Engineer: The target is a DUF3168 domain-containing protein from Cytophagaceae: MKKTPLDILTILYKLLFASSLKTAITGSVYKQKRPTGSVLEDVVVNSLPVSGDQLQRGAGNVNIYVPDLLETVAGTELRIVDTARLKVLAELAVPLLTEFNCQQYRFWLGPTDVFEEPDTGQTYLNFRIEFQFFP

The starting antibody Fv, numbered sequentially along each chain, is: VH: QVQLVQSGAEVKKPGSSVKVSCKASGGTFDEYAIHWVRQAPGQGLEWIGRILALFNIINYNQKFKGRATITADKSTSTAYMELSSLRSEDTAVYYCAREDDDDDSPIAYWGQGTLVTVSS VL: QIQLTQSPSSLSASVGDRVTITCSASSSSKYFYWYQQKPGKAPKAWIYYASNLQSGVPSRFSGSGSGTDYTLTISSLQPEDFATYYCQQLLDTIWTFGGGTKVEIK

Modelled complex:
């Protein structure tokens, strides 16, 4: 049966929801979107397009949000990335996301990156997860 | 409708093992965690562990680590719990239970229980 | 190891009484649940995420709490509510039950 982005979404969500990462964060694990304006530590899973070929390929994202630190430097408040907290959460996430194989599909960890979320004063760690589905 | 049917009661000698089965029907077996919980006579509930068969993720209560082995067979929709080196204090009703369908997943569907009696 | 202390271990009450059961955890987690069990029966899921009633649970039941301290309240006890109630916490993939509170007829 052909797979869709919804299959990637379900796979990643179920994995993360069952993990210690779920209980370590102040917020929750969400499909597609977290609550608008959330300032909590959240994990958001989304999916990119899935190919229509016989050997389907796709990708998903796992985004881990952490509030920035507030520091005063020369009388000015700055928002500084909380790298220590991001590293703690990454240590819980990486073993889950590195590689998985079963009869129906496999996934593996692709590029990772760190992005600003200025609307909520946060930084998120992005994990790209590559998928291959077997007919 | 989700149903969990467990294997029958067993009488065991100290030092032996028991393997309890739990056959699930009425749902997608491997996408939902199966928990094992026991209750000694007149006592409270004690969580043993759980399995999420989709990823073969298994978590144990530390008290049972090294004695309990939880497995699943996706082809028969059956989970198993084996407890080794049995002692008299392992006499209990052993339940399997599945989380419910929604994302917030309390343990919702319970098997009928399996009485395991350990006596000399 | 996570520990849950449930209080009281038992109580006697009359139909119509307000009943409060407490549960204290050794570590904080917002993943807190309540179960009802009648003699000879498997437990039933009752309250999830501390305050949300399972389908079919009467509105006289409520749950509250945060951090390490949680309560289950029955506003007006009915004959079918005499049972043992268990709290449960999820933390770090470990599920821990409280010791139970038996609610008996006075």
């Amino acid at each position: 049966m052909k797979k869709t982005p919804l299959d990637i979404l379900t796979i990643l969500y179920k994995l993360l929801f069952a993990s210690s990462l779920k209980t370590a964060i102040t917020g929750s694990v969400y499909k597609q979107k977290r609550p608008t304006g959330s300032v909590l530590e959240d994990v958001v899973v989304n999916s990119l397009p899935v190919s229509g070929d016989q050997l389907q390929r796709g990708a998903g994202n796992v985004n881990i949000y952490v509030p920035d630190l507030l520091e005063t430097v020369a009388g000015t408040e700055l928002r500084i990335v909380d790298t220590a907290r991001l590293k703690v959460l990454a240590e819980l996430a990486v073993p889950l996301l590195t590689e998985f194989n079963c009869q129906q599909y496999r996934f593996w960890l692709g590029p990772t990156d760190v992005f600003e979320e200025p609307d909520t004063g946060q930084t998120y760690l992005n994990f790209r997860i590559e998928f291959q589905f077997f007919p | 409708q989700v149903q969990l049917v467990q294997s029958g009661a067993e009488v065991k000698k100290p030092g032996s093992s028991v393997k309890v089965s739990c056959k699930a029907s009425g749902g997608t077996f491997d996408e939902y965690a199966i928990h094992w919980v026991r209750q000694a006579p007149g006592q409270g509930l004690e969580w043993i562990g759980r399995i999420l068969a989709l990823f073969n993720i298994i978590n144990y209560n530390q008290k049972f680590k090294g004695r309990a082995t939880i497995t699943a067979d996706k082809s028969t929709s059956t989970a198993y719990m084996e407890l080794s080196s049995l002692r008299s204090e392992d006499t209990a009703v052993y339940y399997c239970a599945r989380e419910d369908d929604d994302d917030d997943s309390p343990i919702a569907y319970w098997g009928q229980g399996t009485l395991v009696t350990v006596s000399s | 190891q996570i520990q849950l202390t449930q209080s009281p271990s038992s109580l006697s009450a009359s139909v119509g009484d307000r009943v409060t059961i407490t549960c204290s955890a050794s570590s904080s987690s917002k993943y807190f649940y309540w179960y009802q069990q009648k003699p000879g029966k498997a437990p039933k899921a009752w309250i999830y995420y501390a305050s949300n009633l399972q389908s079919g649970v009467p509105s006289r039941f409520s749950g509250s709490g945060s951090g390490t301290d949680y309560t289950l309240t029955i506003s007006s006890l009915q004959p079918e509510d005499f049972a043992t109630y268990y709290c449960q916490q999820l933390l770090d993939t470990i599920w821990t039950f409280g010791g139970g509170t038996k609610v008996e007829i006075k």

Analyst: All structures and effects on binding here are computed predictions, not measurements.

Engineer: What happens with VH D104→P, VL L90→H and VL L91→K?

Analyst: The modelled interaction gets much weaker. At the start, VL L90 rests against target T23, while VL L91 grazes that threonine and VH D104 grazes target F17. The mutant cannot be placed reliably, so contacts cannot tell us which change is responsible.

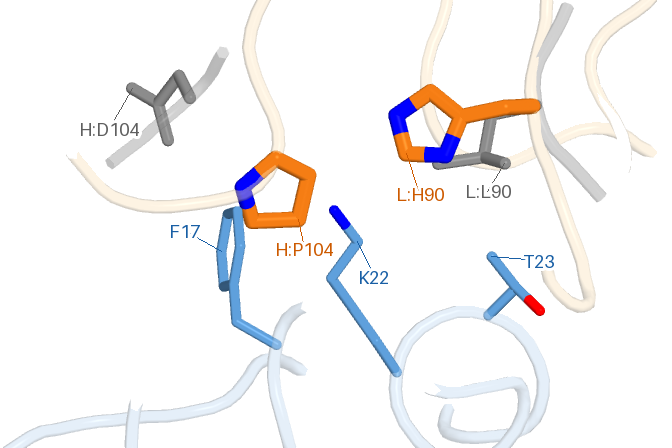
VL L90→H and VH D104→P are overlaid on the earlier pose near target F17, K22 and T23, with old side chains gray, new ones orange and target residues blue. In every panel, a dashed line is a polar contact in that particular model; the text counts only contacts that most of the models share.

Engineer: And VL L90→H paired with VH Y32→H?

Analyst: Again the modelled interaction is far weaker than at the start. Histidines replace a leucine lying against target T23 and a tyrosine brushing target K14, but no dependable pose emerges to explain the loss.

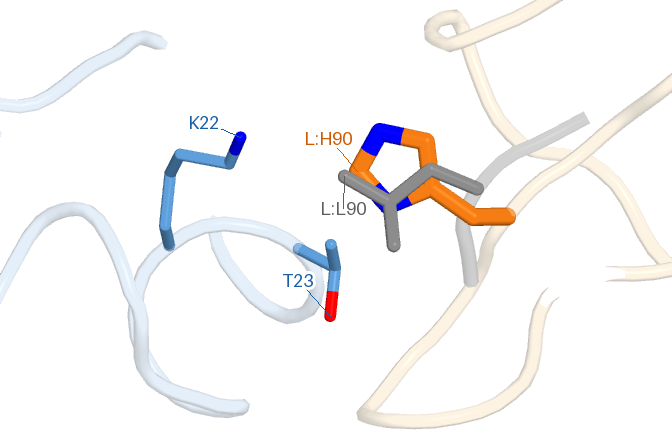
VL L90→H is shown beside target K22 and T23.

Engineer: How about VH L54→P, VH F55→L and VL Y31→W?

Analyst: They weaken the modelled interaction sharply and leave the pose uncertain. Originally, VH F55 nestles among target I11, K14, L15 and F100, with VH L54 at the patch's edge, and VL Y31 meets target K22 and T23. Losing the phenyl ring, constraining CDR-H2 with proline or adding tryptophan's bulk could each hurt.

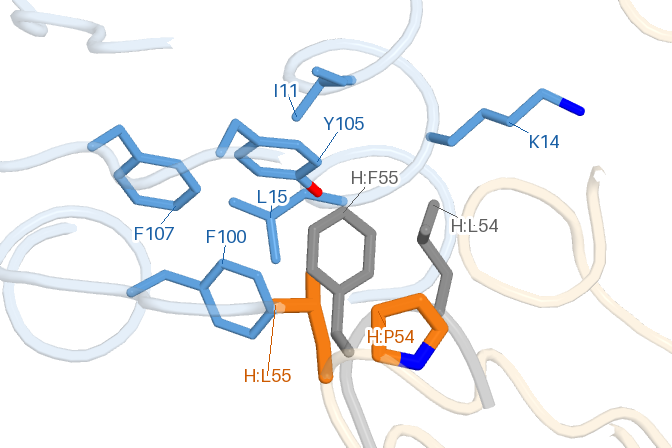
VH F55→L and L54→P appear with target I11, K14, L15, F100 and Y105.

Engineer: What do VH F55→I, VH D104→I and VL Y31→T do?

Analyst: The modelled interaction gets weaker. VH I55 keeps target L15 and F100 but loses I11 and K14, suggesting that the larger ring covers this patch better. VH I104 finds no lasting partner. VL T31 hydrogen-bonds to target K22, but VH R50 and VL K30 lose their bonds to the target backbone.

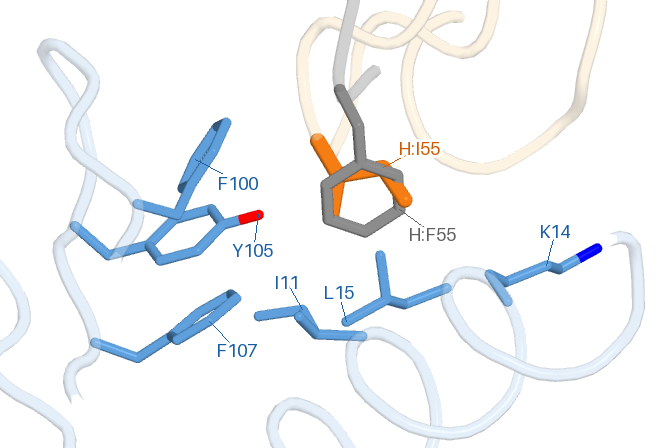
VH F55→I is shown among target I11, K14, L15 and F100.

Engineer: What about VL L91→Y with VL D92→G, in CDR-L3?

Analyst: The modelled interaction is about as strong as before, so the start remains the baseline. VL Y91 has no stable contact, and the backbone hydrogen bond from VL position 92 moves from target T23 to K22. The shifted pose gains contacts with target Y13, A18 and F100, which may offset the backbone bonds lost by VH R50 and VL K30.

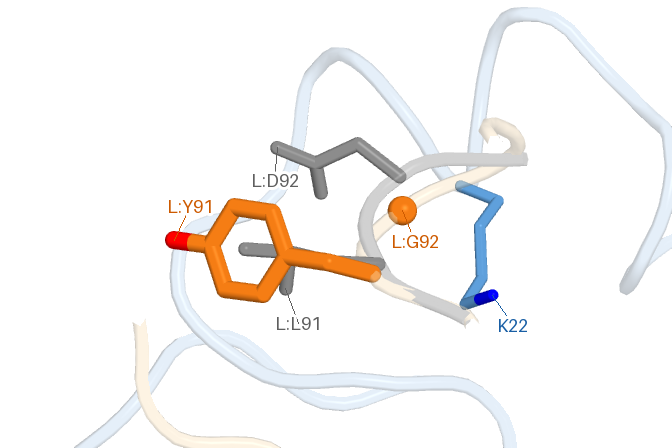
VL D92→G and L91→Y appear near target K22, with the old binder overlaid on the new pose.

Engineer: And VH D103→I with VH D104→Q, in CDR-H3?

Analyst: That pair gives a much weaker modelled interaction, with no trustworthy pose. In the baseline, VH D103 lies against target Y13 and VH D104 skims target F17. Removing two negative charges may suit this lysine-bearing surface poorly, though their effects cannot be separated.

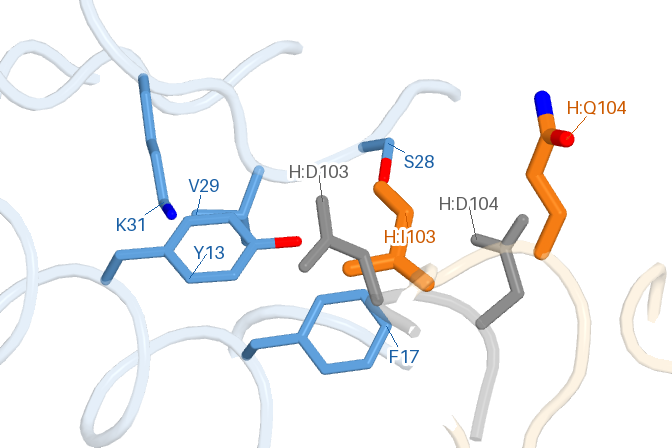
VH D103→I and D104→Q are shown with target Y13, F17 and K31.

Engineer: How does the mutant with VH E31→D, Y32→H and L52→A fare?

Analyst: Its modelled interaction is weaker. VH positions 31 and 32 still only brush target K14, while the short alanine gives up leucine's light contact with target K14 and A18. The pose moves, and VH R50 and VL K30 lose their bonds to the target backbone, apparently without enough in return.

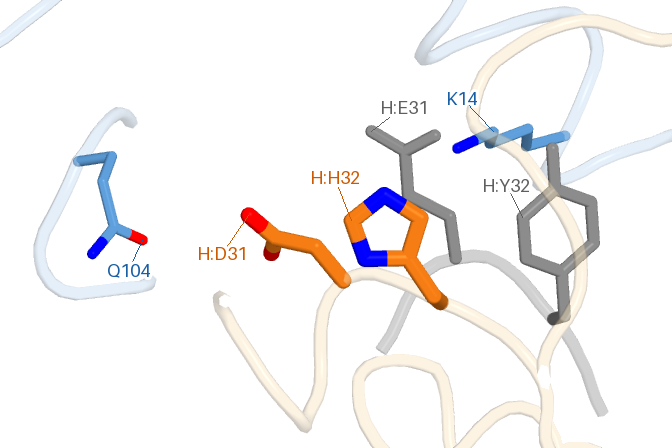
VH E31→D and Y32→H appear near target K14 and Q104.

Engineer: What comes of VH L54→I with VL L90→H?

Analyst: The modelled interaction gets stronger, and both changes enter the baseline. VH I54 settles against target F100 and Y105, which leucine only skimmed, so its branching may fit those rings better. VL H90 gives up the contact with target T23. As the pose shifts, VH L52 meets target K14, VH I57 meets target A18, and VH D103 forms a salt bridge with target K31. Neither change can take the credit alone.

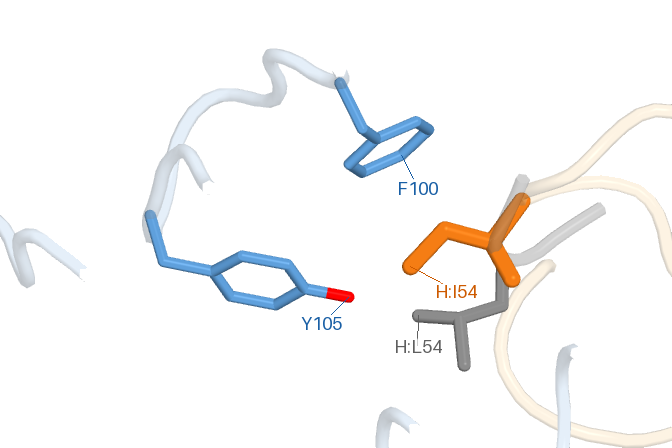
VH L54→I is shown beside target F100 and Y105.

Engineer: From there, what about VH D104→P, VL K30→Y and VL L91→K?

Analyst: These weaken the modelled interaction. In this baseline, VH D104 lies against target Y13 and hydrogen-bonds to it; proline loses both contacts. VL K91 finds no steady partner where leucine brushed target F17 and K22. VL Y30 bonds to the backbone of target G27 and rests on S28, but that seems insufficient.

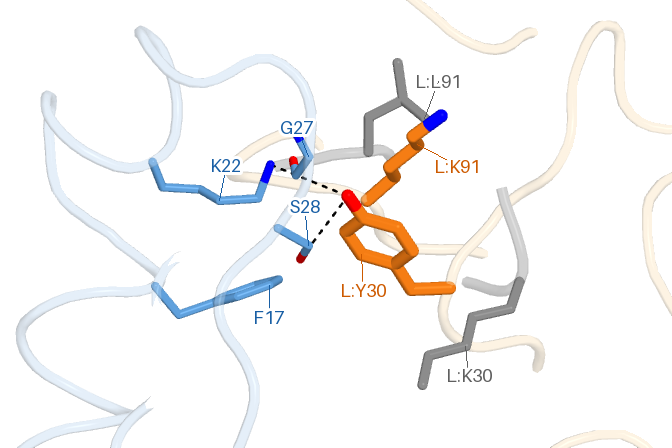
VL K30→Y and L91→K appear with target F17, K22, G27 and S28.

Engineer: And VH R50→Y, I54→F and D103→L?

Analyst: A far weaker modelled interaction results, without a reliable pose. Leucine cannot keep the salt bridge from VH D103 to target K31, and phenylalanine may crowd target F100 and Y105, where isoleucine fits. VH R50 only grazes target A18 in the baseline, so the tyrosine's part is unclear.

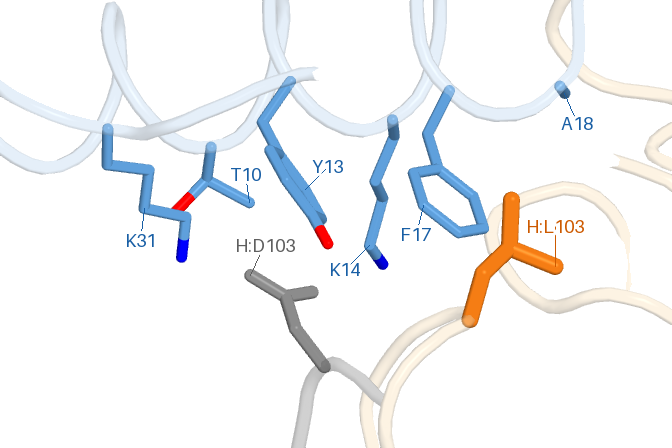
VH D103→L is overlaid on the earlier pose near target Y13, K14, F17 and K31.

Engineer: Suppose VH D104→P and VL K30→Y come with VL D92→G?

Analyst: Then the modelled interaction strengthens, and all three join the baseline. Proline trades the hydrogen bond to target Y13 for nonpolar contact with Y13 and F17, a natural match between its ring and aromatic side chains. VL Y30 and G92 touch the target only lightly. Elsewhere, VH I57 reaches target L15, VH D102 reaches target T10, and VH N59 bonds to the backbone of target A18.

The same proline and tyrosine fare worse alongside VL L91→K, so keeping VL L91, adding VL G92 or both probably help the loops settle.

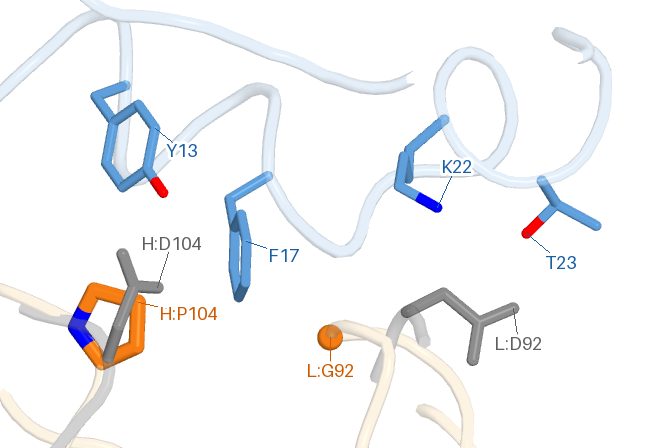
VH D104→P and VL D92→G are shown with target Y13, F17, K22 and T23.

Engineer: What do VH Y32→H, VL Y31→D and VL L91→K give?

Analyst: A weaker modelled interaction. VL D31 gains a salt bridge with target K22 but gives up tyrosine's contact with target F17. VL K91 loses leucine's backbone hydrogen bond to target K22, perhaps through charge repulsion, and VH H32 merely brushes target K14. VH I57 and N59 also lose their hold around target A18.

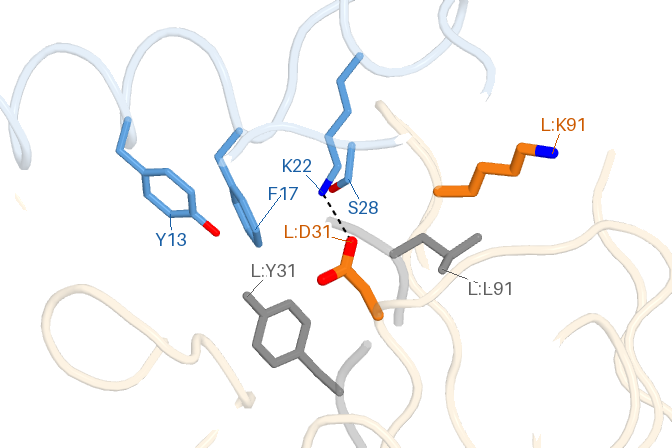
VL Y31→D and L91→K appear near target Y13, F17, K22 and S28.

Engineer: How about VH N59→V, VH P104→I and VL H90→Y?

Analyst: The modelled interaction becomes much weaker. VH I104 still meets target Y13 and F17, and VL Y90 keeps histidine's contact with F17 while adding a bond to its backbone. Valine, however, lacks the amide that links VH N59 to the backbone of target A18. That may matter, as may VH F55 and D102 losing their packing against target K14.

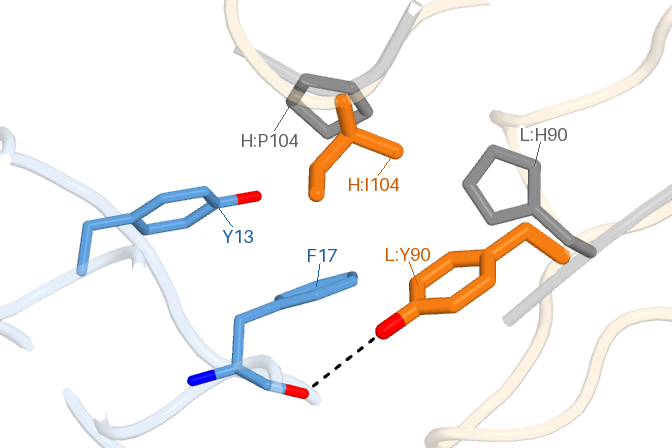
VH P104→I and VL H90→Y are shown beside target Y13 and F17.

Engineer: And VH I57→V, VH N59→E and VL Y31→L?

Analyst: Together they greatly weaken the modelled interaction. In a shifted pose, VH V57 touches target A18 and S19 but misses L15. VH E59 exchanges the bond to target A18 for bonds to S20 and T23. VL L31 loses target F17, and VH L52 and F55 come off target K14. The new polar contacts seem a poor substitute for that packing.

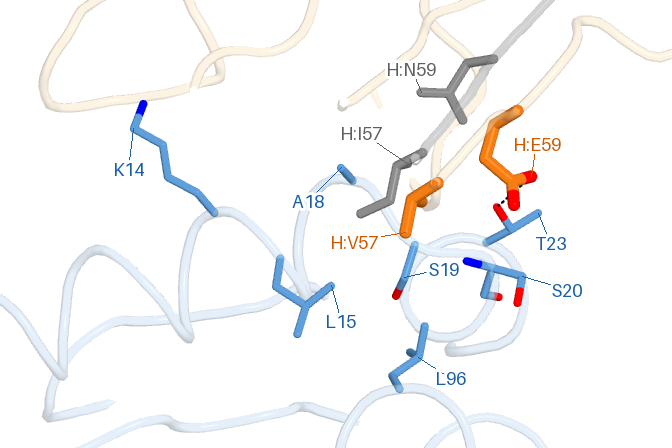
VH I57→V and N59→E appear with target L15, A18, S19, S20 and T23.

Engineer: What happens with VH D102→E and VL G92→Y?

Analyst: This mutant's modelled interaction is far weaker. VH D102 sits against target T10 and K14 and forms a salt bridge with the lysine. Glutamate holds neither despite its equal charge, so length may matter. VL Y92 gains a backbone hydrogen bond to target K22 as VL L91 loses its own, so CDR-L3 may share the blame.

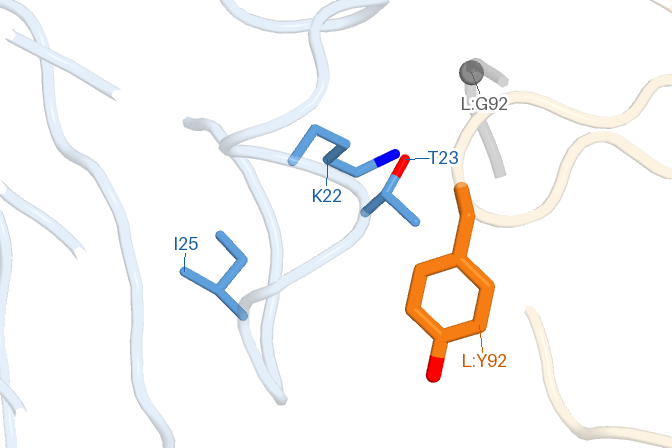
VL G92→Y is shown near target K22, T23 and I25, with the old binder overlaid on the new pose.

Engineer: What about VH E31→L, VL Y30→I and VL G92→M?

Analyst: The modelled interaction gets much weaker. VH L31 lies against target I11 and K14 but loses glutamate's backbone hydrogen bond to K14. VL I30 has no lasting contact, and VL M92 makes a backbone bond to target K22. Meanwhile VH F55, I57 and N59 lose contacts with target K14, L15 and A18 respectively, suggesting that CDR-H2 sits less well.

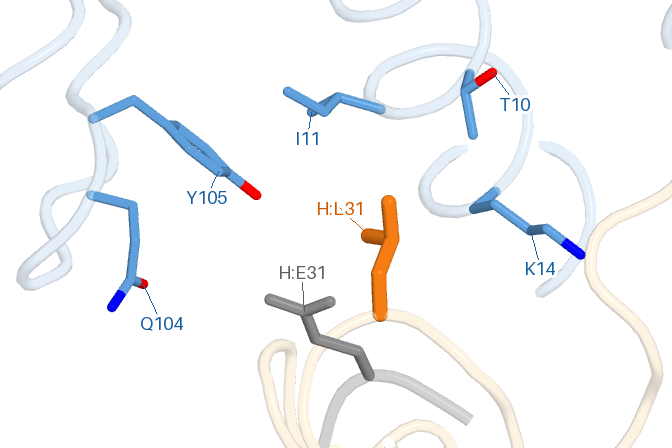
VH E31→L appears among target T10, I11, K14, Q104 and Y105.

Engineer: Which design comes out best overall?

Analyst: The one carrying VH L54→I and D104→P with VL K30→Y, L90→H and D92→G. Its modelled interaction is far stronger than the start's, and its interface is predicted with confidence: VH: QVQLVQSGAEVKKPGSSVKVSCKASGGTFDEYAIHWVRQAPGQGLEWIGRILAIFNIINYNQKFKGRATITADKSTSTAYMELSSLRSEDTAVYYCAREDDDDPSPIAYWGQGTLVTVSS VL: QIQLTQSPSSLSASVGDRVTITCSASSSSYYFYWYQQKPGKAPKAWIYYASNLQSGVPSRFSGSGSGTDYTLTISSLQPEDFATYYCQQHLGTIWTFGGGTKVEIK

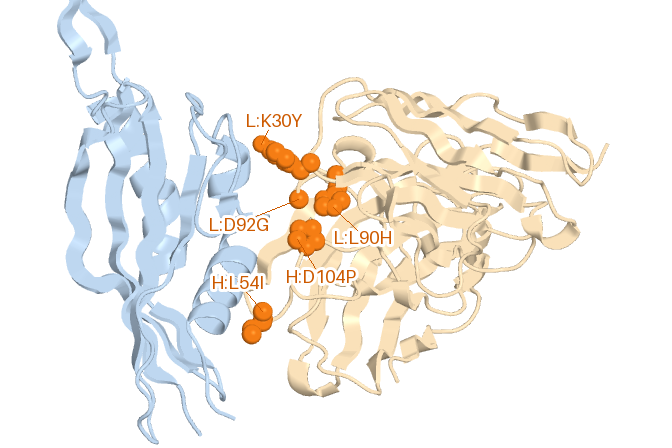
The whole final complex shows the target in pale blue and the binder in pale orange, with side chains that differ from the start as orange spheres.

Engineer: So what does this target want from a binder?

Analyst: The predictions favor a hydrophobic CDR-H2, with VH L52, I54, an aromatic F55 and I57 covering target K14, L15, A18 and F100. They favor rings around target F17, supplied by VL Y31, VL H90 and VH P104, which also meets target Y13. Short acidic side chains at VH 102 and 103 pair with target K14 and K31. Hydrogen bonds involving backbone atoms link VH E31, VH N59 and VL L91 to target K14, A18 and K22 respectively.

They disfavor shrinking VH L52, F55 or I57, replacing either of those aspartates, and giving up VH N59 or VL Y31. Histidine at VH 32, lysine at VL 91 and bulky residues at VL 92 appear only in mutants predicted to be weaker. Because the changes come in groups, these preferences are inferences, but a new hydrogen bond or salt bridge repeatedly fails to pay when packing on the target helix around K14, L15 and F17 is lost.